Substitutions in a nanobody against a Sphingomonas PqqD family chaperone

The target was an HPr-rel-A system PqqD family peptide chaperone from Sphingomonas.

Target sequence: MRWRLDARSSLKRVELDALTAVYDRRSGMTHLLADPMPDLINALADGEADEAALLARLGFGQAGEDDRAGLRDRLAELEAAGLAVRL

Starting nanobody, numbered sequentially along the chain: QVQLVESGGGLVQAGDSLRLSCAASGRTSSIYAMAWFRQAPGKEREFVAAINAKSGSTYYADSVRGRFTISKDNAKNTVNLRMNSLKSEDTAIYYCAARNHPVLGSRNSTDAYDYWGQGTQVTVSS

All structures and binding effects described here were inferred by computation, and none was observed experimentally.

The first mutant combined H101W and L104W in the binder's CDR3 and was predicted to bind less tightly than the starting design. H101 had rested against target F60, while L104 lay among target P36, L58, F60, D67, G70 and L71, its backbone hydrogen-bonded to D67 and R74. The mutant had no reliable pose. The indole rings may have been too bulky, although neither was tested alone.

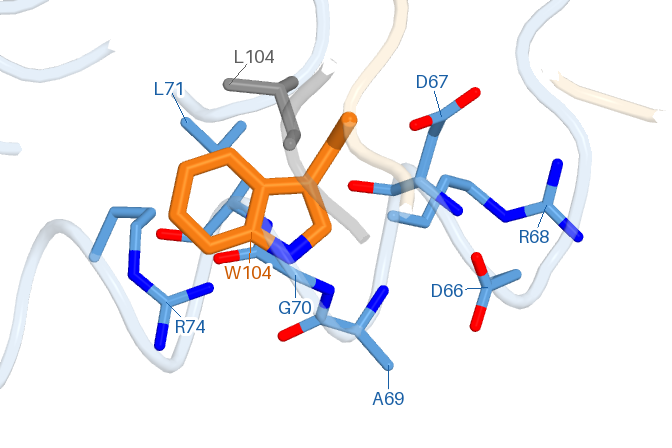
L104W, laid onto the earlier pose near D67, G70, L71 and R74, with the old side chain gray, the new one orange and target residues blue. In every panel, a dashed line is a polar contact in that particular model; a bond that most other predictions lack is treated as absent in the text.

Adding G105N and S106Y to the starting CDR3 was expected to make binding much weaker. The backbones of G105 and S106 had hydrogen-bonded to target D67 and D66, respectively, and the mutant could not be placed with confidence. Such close backbone approaches may have left little room for larger side chains.

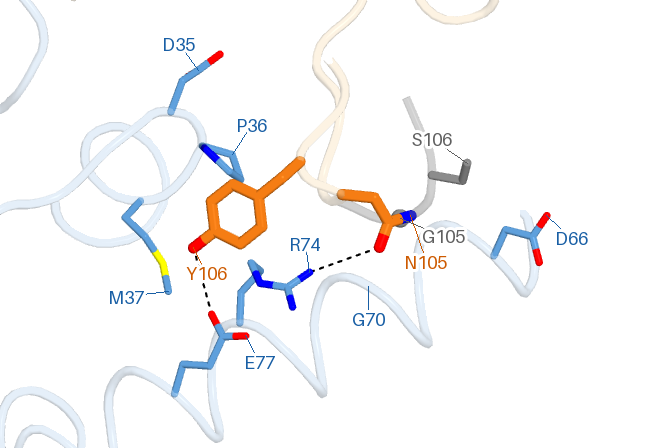
G105N and S106Y, with target D35, P36, D66, G70 and R74.

The model estimated that S57R in CDR2, together with H101L and L104T, left binding about the same. The pose, however, changed. Where serine had grazed target A18 and D35, R57 formed a salt bridge with D39 but approached the like-charged R13. L101 lay against target P36 and F60, and T104 only against R74. Gains and losses may have cancelled, and the starting design remained the running best.

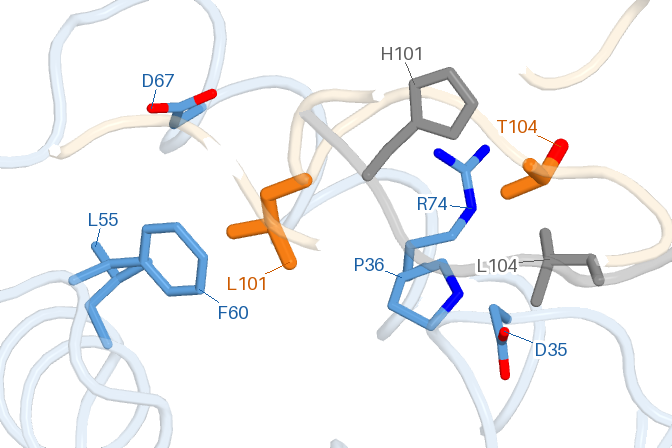
L104T and H101L, with the old binder laid onto the new pose near target P36, F60, D67 and R74.

L104D alone gave a binder predicted to hold the target far less tightly. No dependable pose emerged. A carboxylate is costly to strip of water, and it probably suited neither the largely nonpolar pocket that leucine had filled nor the charge of target D67.

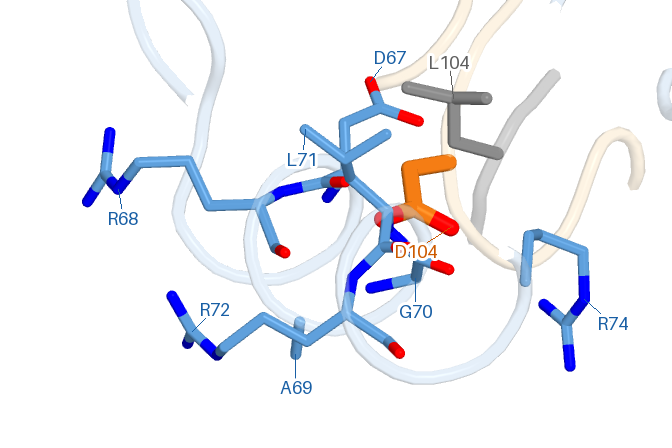
L104D, laid onto the earlier pose beside target D67, G70, L71 and R74.

Introducing S55T in CDR2 with G105L was expected to weaken binding greatly. S55 had only brushed target D17, A18 and D35, whereas G105 had bonded to D67 through its backbone. The pose became uncertain. Crowding by leucine was a plausible cause, though the threonine could not be excluded.

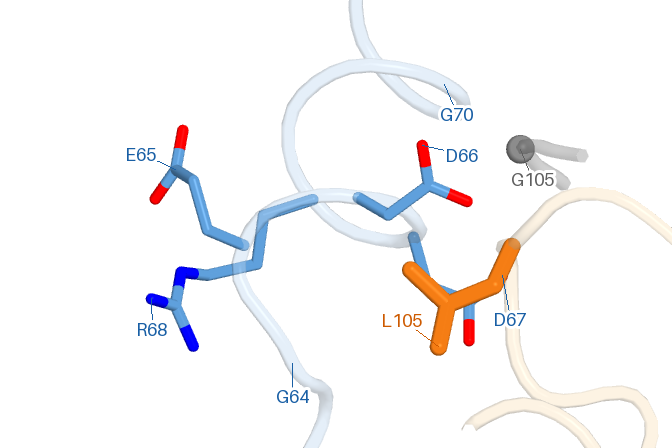
G105L, laid onto the earlier pose near target D66, D67 and G70.

By the model's estimate, G105D diminished binding. This substitution isolated the glycine, and again no reliable pose was found. Aspartate added both bulk and negative charge near target D66 and D67, and either could have disturbed the backbone hydrogen bond.

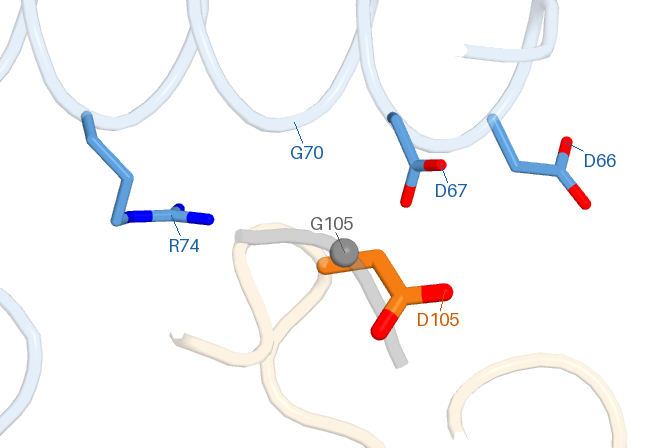
G105D, with target D66, D67, G70 and R74.

Together, L104W and G105R were predicted to make the binder adhere much less tightly. The pocket contacts and backbone bonds of these positions gave way to an unsettled pose. Although arginine complemented the nearby target aspartates in charge, every replacement of G105 had now accompanied a loss, which suggested a need for glycine's small size or flexibility. Tryptophan may also have contributed.

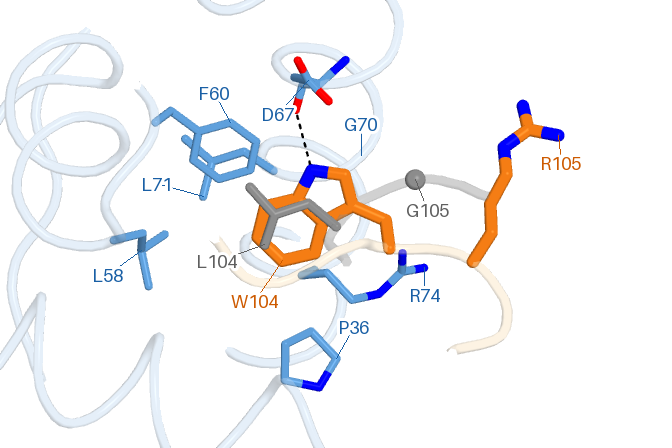
L104W and G105R, with target P36, L58, F60, D67 and L71.

Adding H101R was expected to make binding tighter, and this mutant became the running best. Arginine lay against target F60 as histidine had, and binder N52 gained packing against target D35. Positive charge may have suited the acidic surface, but R101 formed no salt bridge, so the contacts explained the gain only in part.

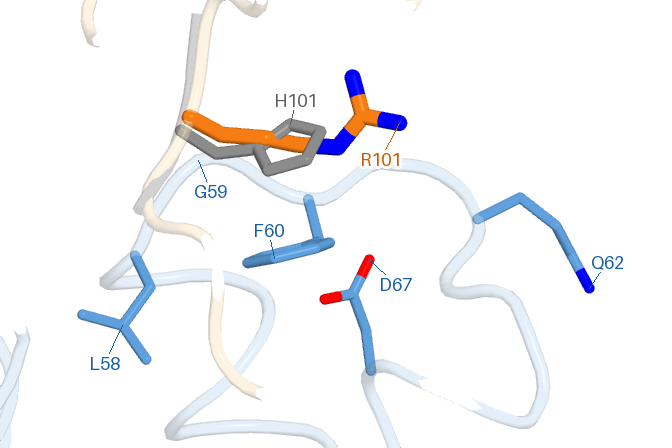
H101R, with target L58, G59, F60 and D67.

The model estimated that S55R and L104M boosted binding further, and both were carried forward. S55 had by now been touching target A18 and hydrogen-bonding to D35. R55 lay against A18 and P38 and formed salt bridges with D35 and D39, although binder S57 lost a hydrogen bond to the A18 backbone. Methionine, flexible and nonpolar, preserved all of leucine's contacts. The salt bridges offered the more evident explanation, but the substitutions were not separated.

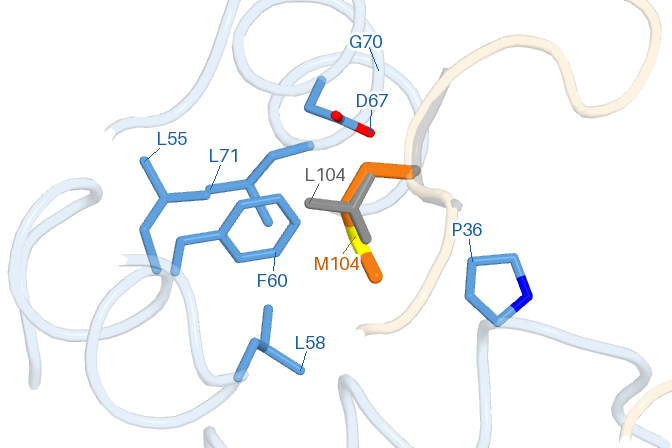
L104M, with target P36, L58, F60, D67, G70 and L71.

With R101N, D111S and A112G, all in CDR3, the binder was predicted to hold the target more tightly, and it became the running best. N101 retained arginine's packing on target G59 and F60 and added a hydrogen bond to the G59 backbone. Positions 111 and 112, previously without steady contact, now skimmed target D66 and D67, respectively, while binder N52 lost its packing on D35. The new bond, the removal of a negative charge and the extra room at 112 could each have helped.

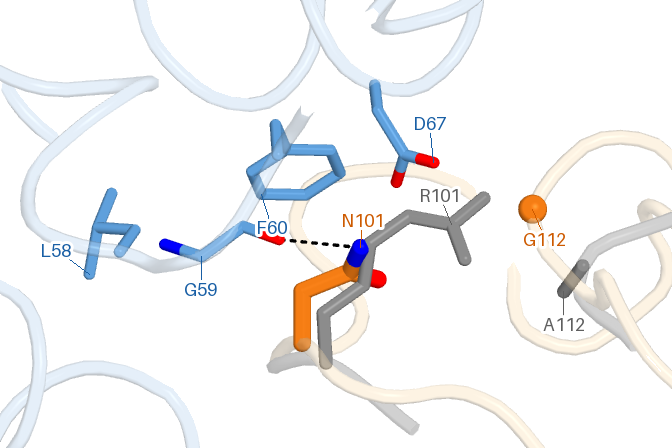
R101N and A112G, with target L58, G59, F60 and D67.

Adding N52K and R55H in CDR2 with S109H in CDR3 was expected to make binding far weaker. N52 had hydrogen-bonded to target D35, R55 had paired with D35 and D39, and S109 had rested on D66. The mutant lacked a trustworthy pose. Histidine, shorter and mostly neutral, probably could not sustain arginine's salt bridges, but the other substitutions may have shared in the loss.

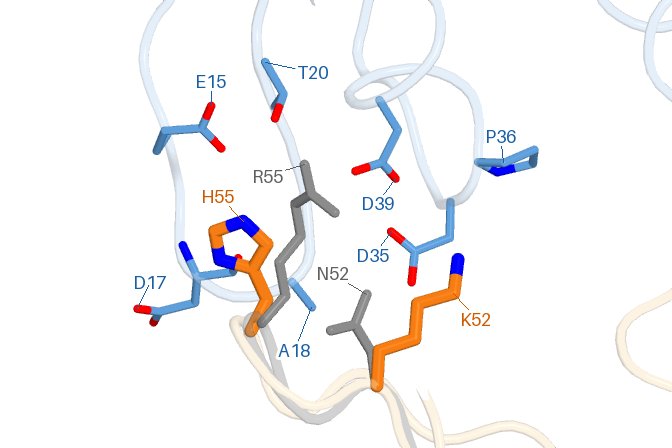
R55H and N52K, laid onto the earlier pose near target D17, A18, D35 and D39.

In the model, N100T in CDR3 left binding essentially unchanged, and it was not retained. Both side chains made only glancing contact with target L58 and G59, consistent with a peripheral role. Binder N101 lost its hydrogen bond to G59, which suggested that this bond mattered little by itself.

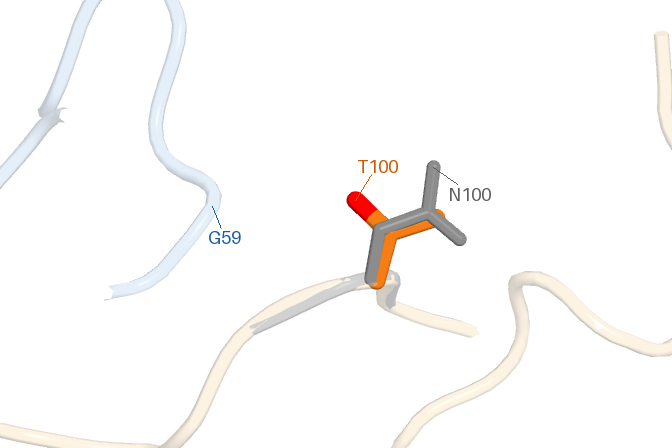
N100T, beside target G59.

The combination of N101G, M104S and G112A was predicted to loosen the binder's hold considerably. In a different pose, G101 scarcely reached target F60 and D67, S104 lay only against R74, and A112 had no steady contact. Withdrawal from the nonpolar pocket was a likely contributor, although the earlier T104 mutant had left it too without a net loss, on a different background.

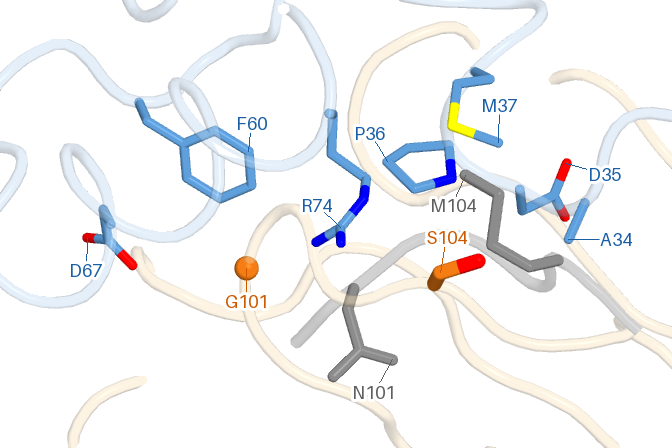
M104S and N101G, with the old binder laid onto the new pose near target P36, F60, D67 and R74.

Introducing G112L alone was expected to make binding much weaker. Glycine had grazed target D67, and leucine only grazed D66 and D67, so the contacts did not explain so large an effect. Since alanine had been accommodated in earlier designs, the bulkier side chain may have distorted the loop.

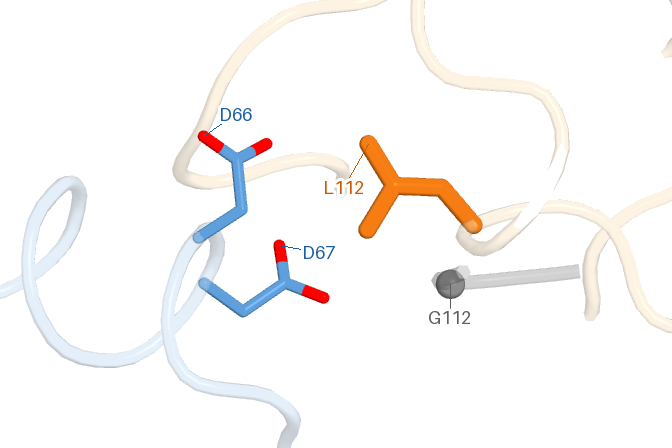
G112L, beside target D66 and D67.

The model estimated that R99S in CDR3 sharply diminished binding. Arginine had formed a salt bridge with target D67, and with serine no convincing pose remained. This single substitution suggested that the charge pair helped anchor the loop.

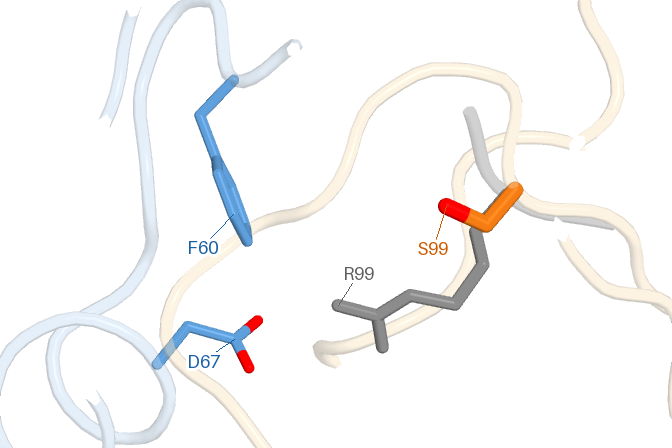
R99S, laid onto the earlier pose near target F60 and D67.

A mutant bearing R99W, M104F and S109K was predicted to bind far less tightly. W99 made no steady target contact, giving up the D67 salt bridge. F104 occupied the pocket and extended its packing to target L40 and R74, but lost the backbone bond to R74. K109 rested on target D66 as serine had, and binder N101 lost its bond to G59. Given the R99S result, removal of the arginine was the likeliest cause, leaving phenylalanine's own effect unresolved.

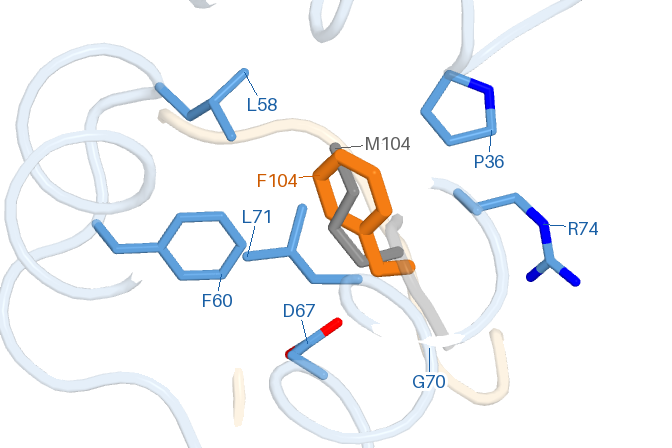
M104F, with target P36, L58, F60, D67, L71 and R74.

The best design overall carried S55R, H101N, L104M, D111S and A112G. It had a confidently modelled interface and was predicted to bind far better than the starting nanobody.

Final sequence: QVQLVESGGGLVQAGDSLRLSCAASGRTSSIYAMAWFRQAPGKEREFVAAINAKRGSTYYADSVRGRFTISKDNAKNTVNLRMNSLKSEDTAIYYCAARNNPVMGSRNSTSGYDYWGQGTQVTVSS

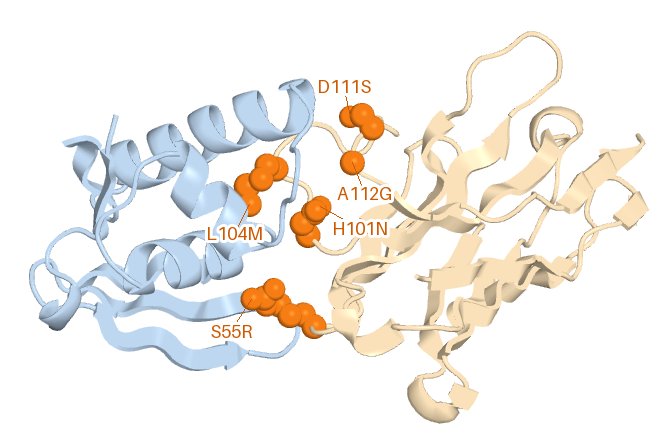
The final complex, with the target pale blue, the binder pale orange and the side chains that differ from the start as orange spheres.

The predictions favored a binder that filled this target's nonpolar pocket and complemented the aspartates around it. In CDR3, that meant methionine or leucine at 104 among target P36, L58, F60 and L71, arginine at 99 against D67, and glycine at 105, whose backbone joined that of S106 in bonding to D67 and D66. Position 101 accepted arginine or asparagine against target F60, and the best design had small, uncharged residues at 111 and 112. In CDR2, it presented R55 to target D35 and D39, with N52, S57 and Y59 hydrogen-bonding to D35. Binder Y32 and P102 also met D39 but were never varied. The predictions disfavored aspartate at 104, replacement of G105, bulk at 112 and loss of R99, and less certainly tryptophan at 104, which was tried only alongside other substitutions.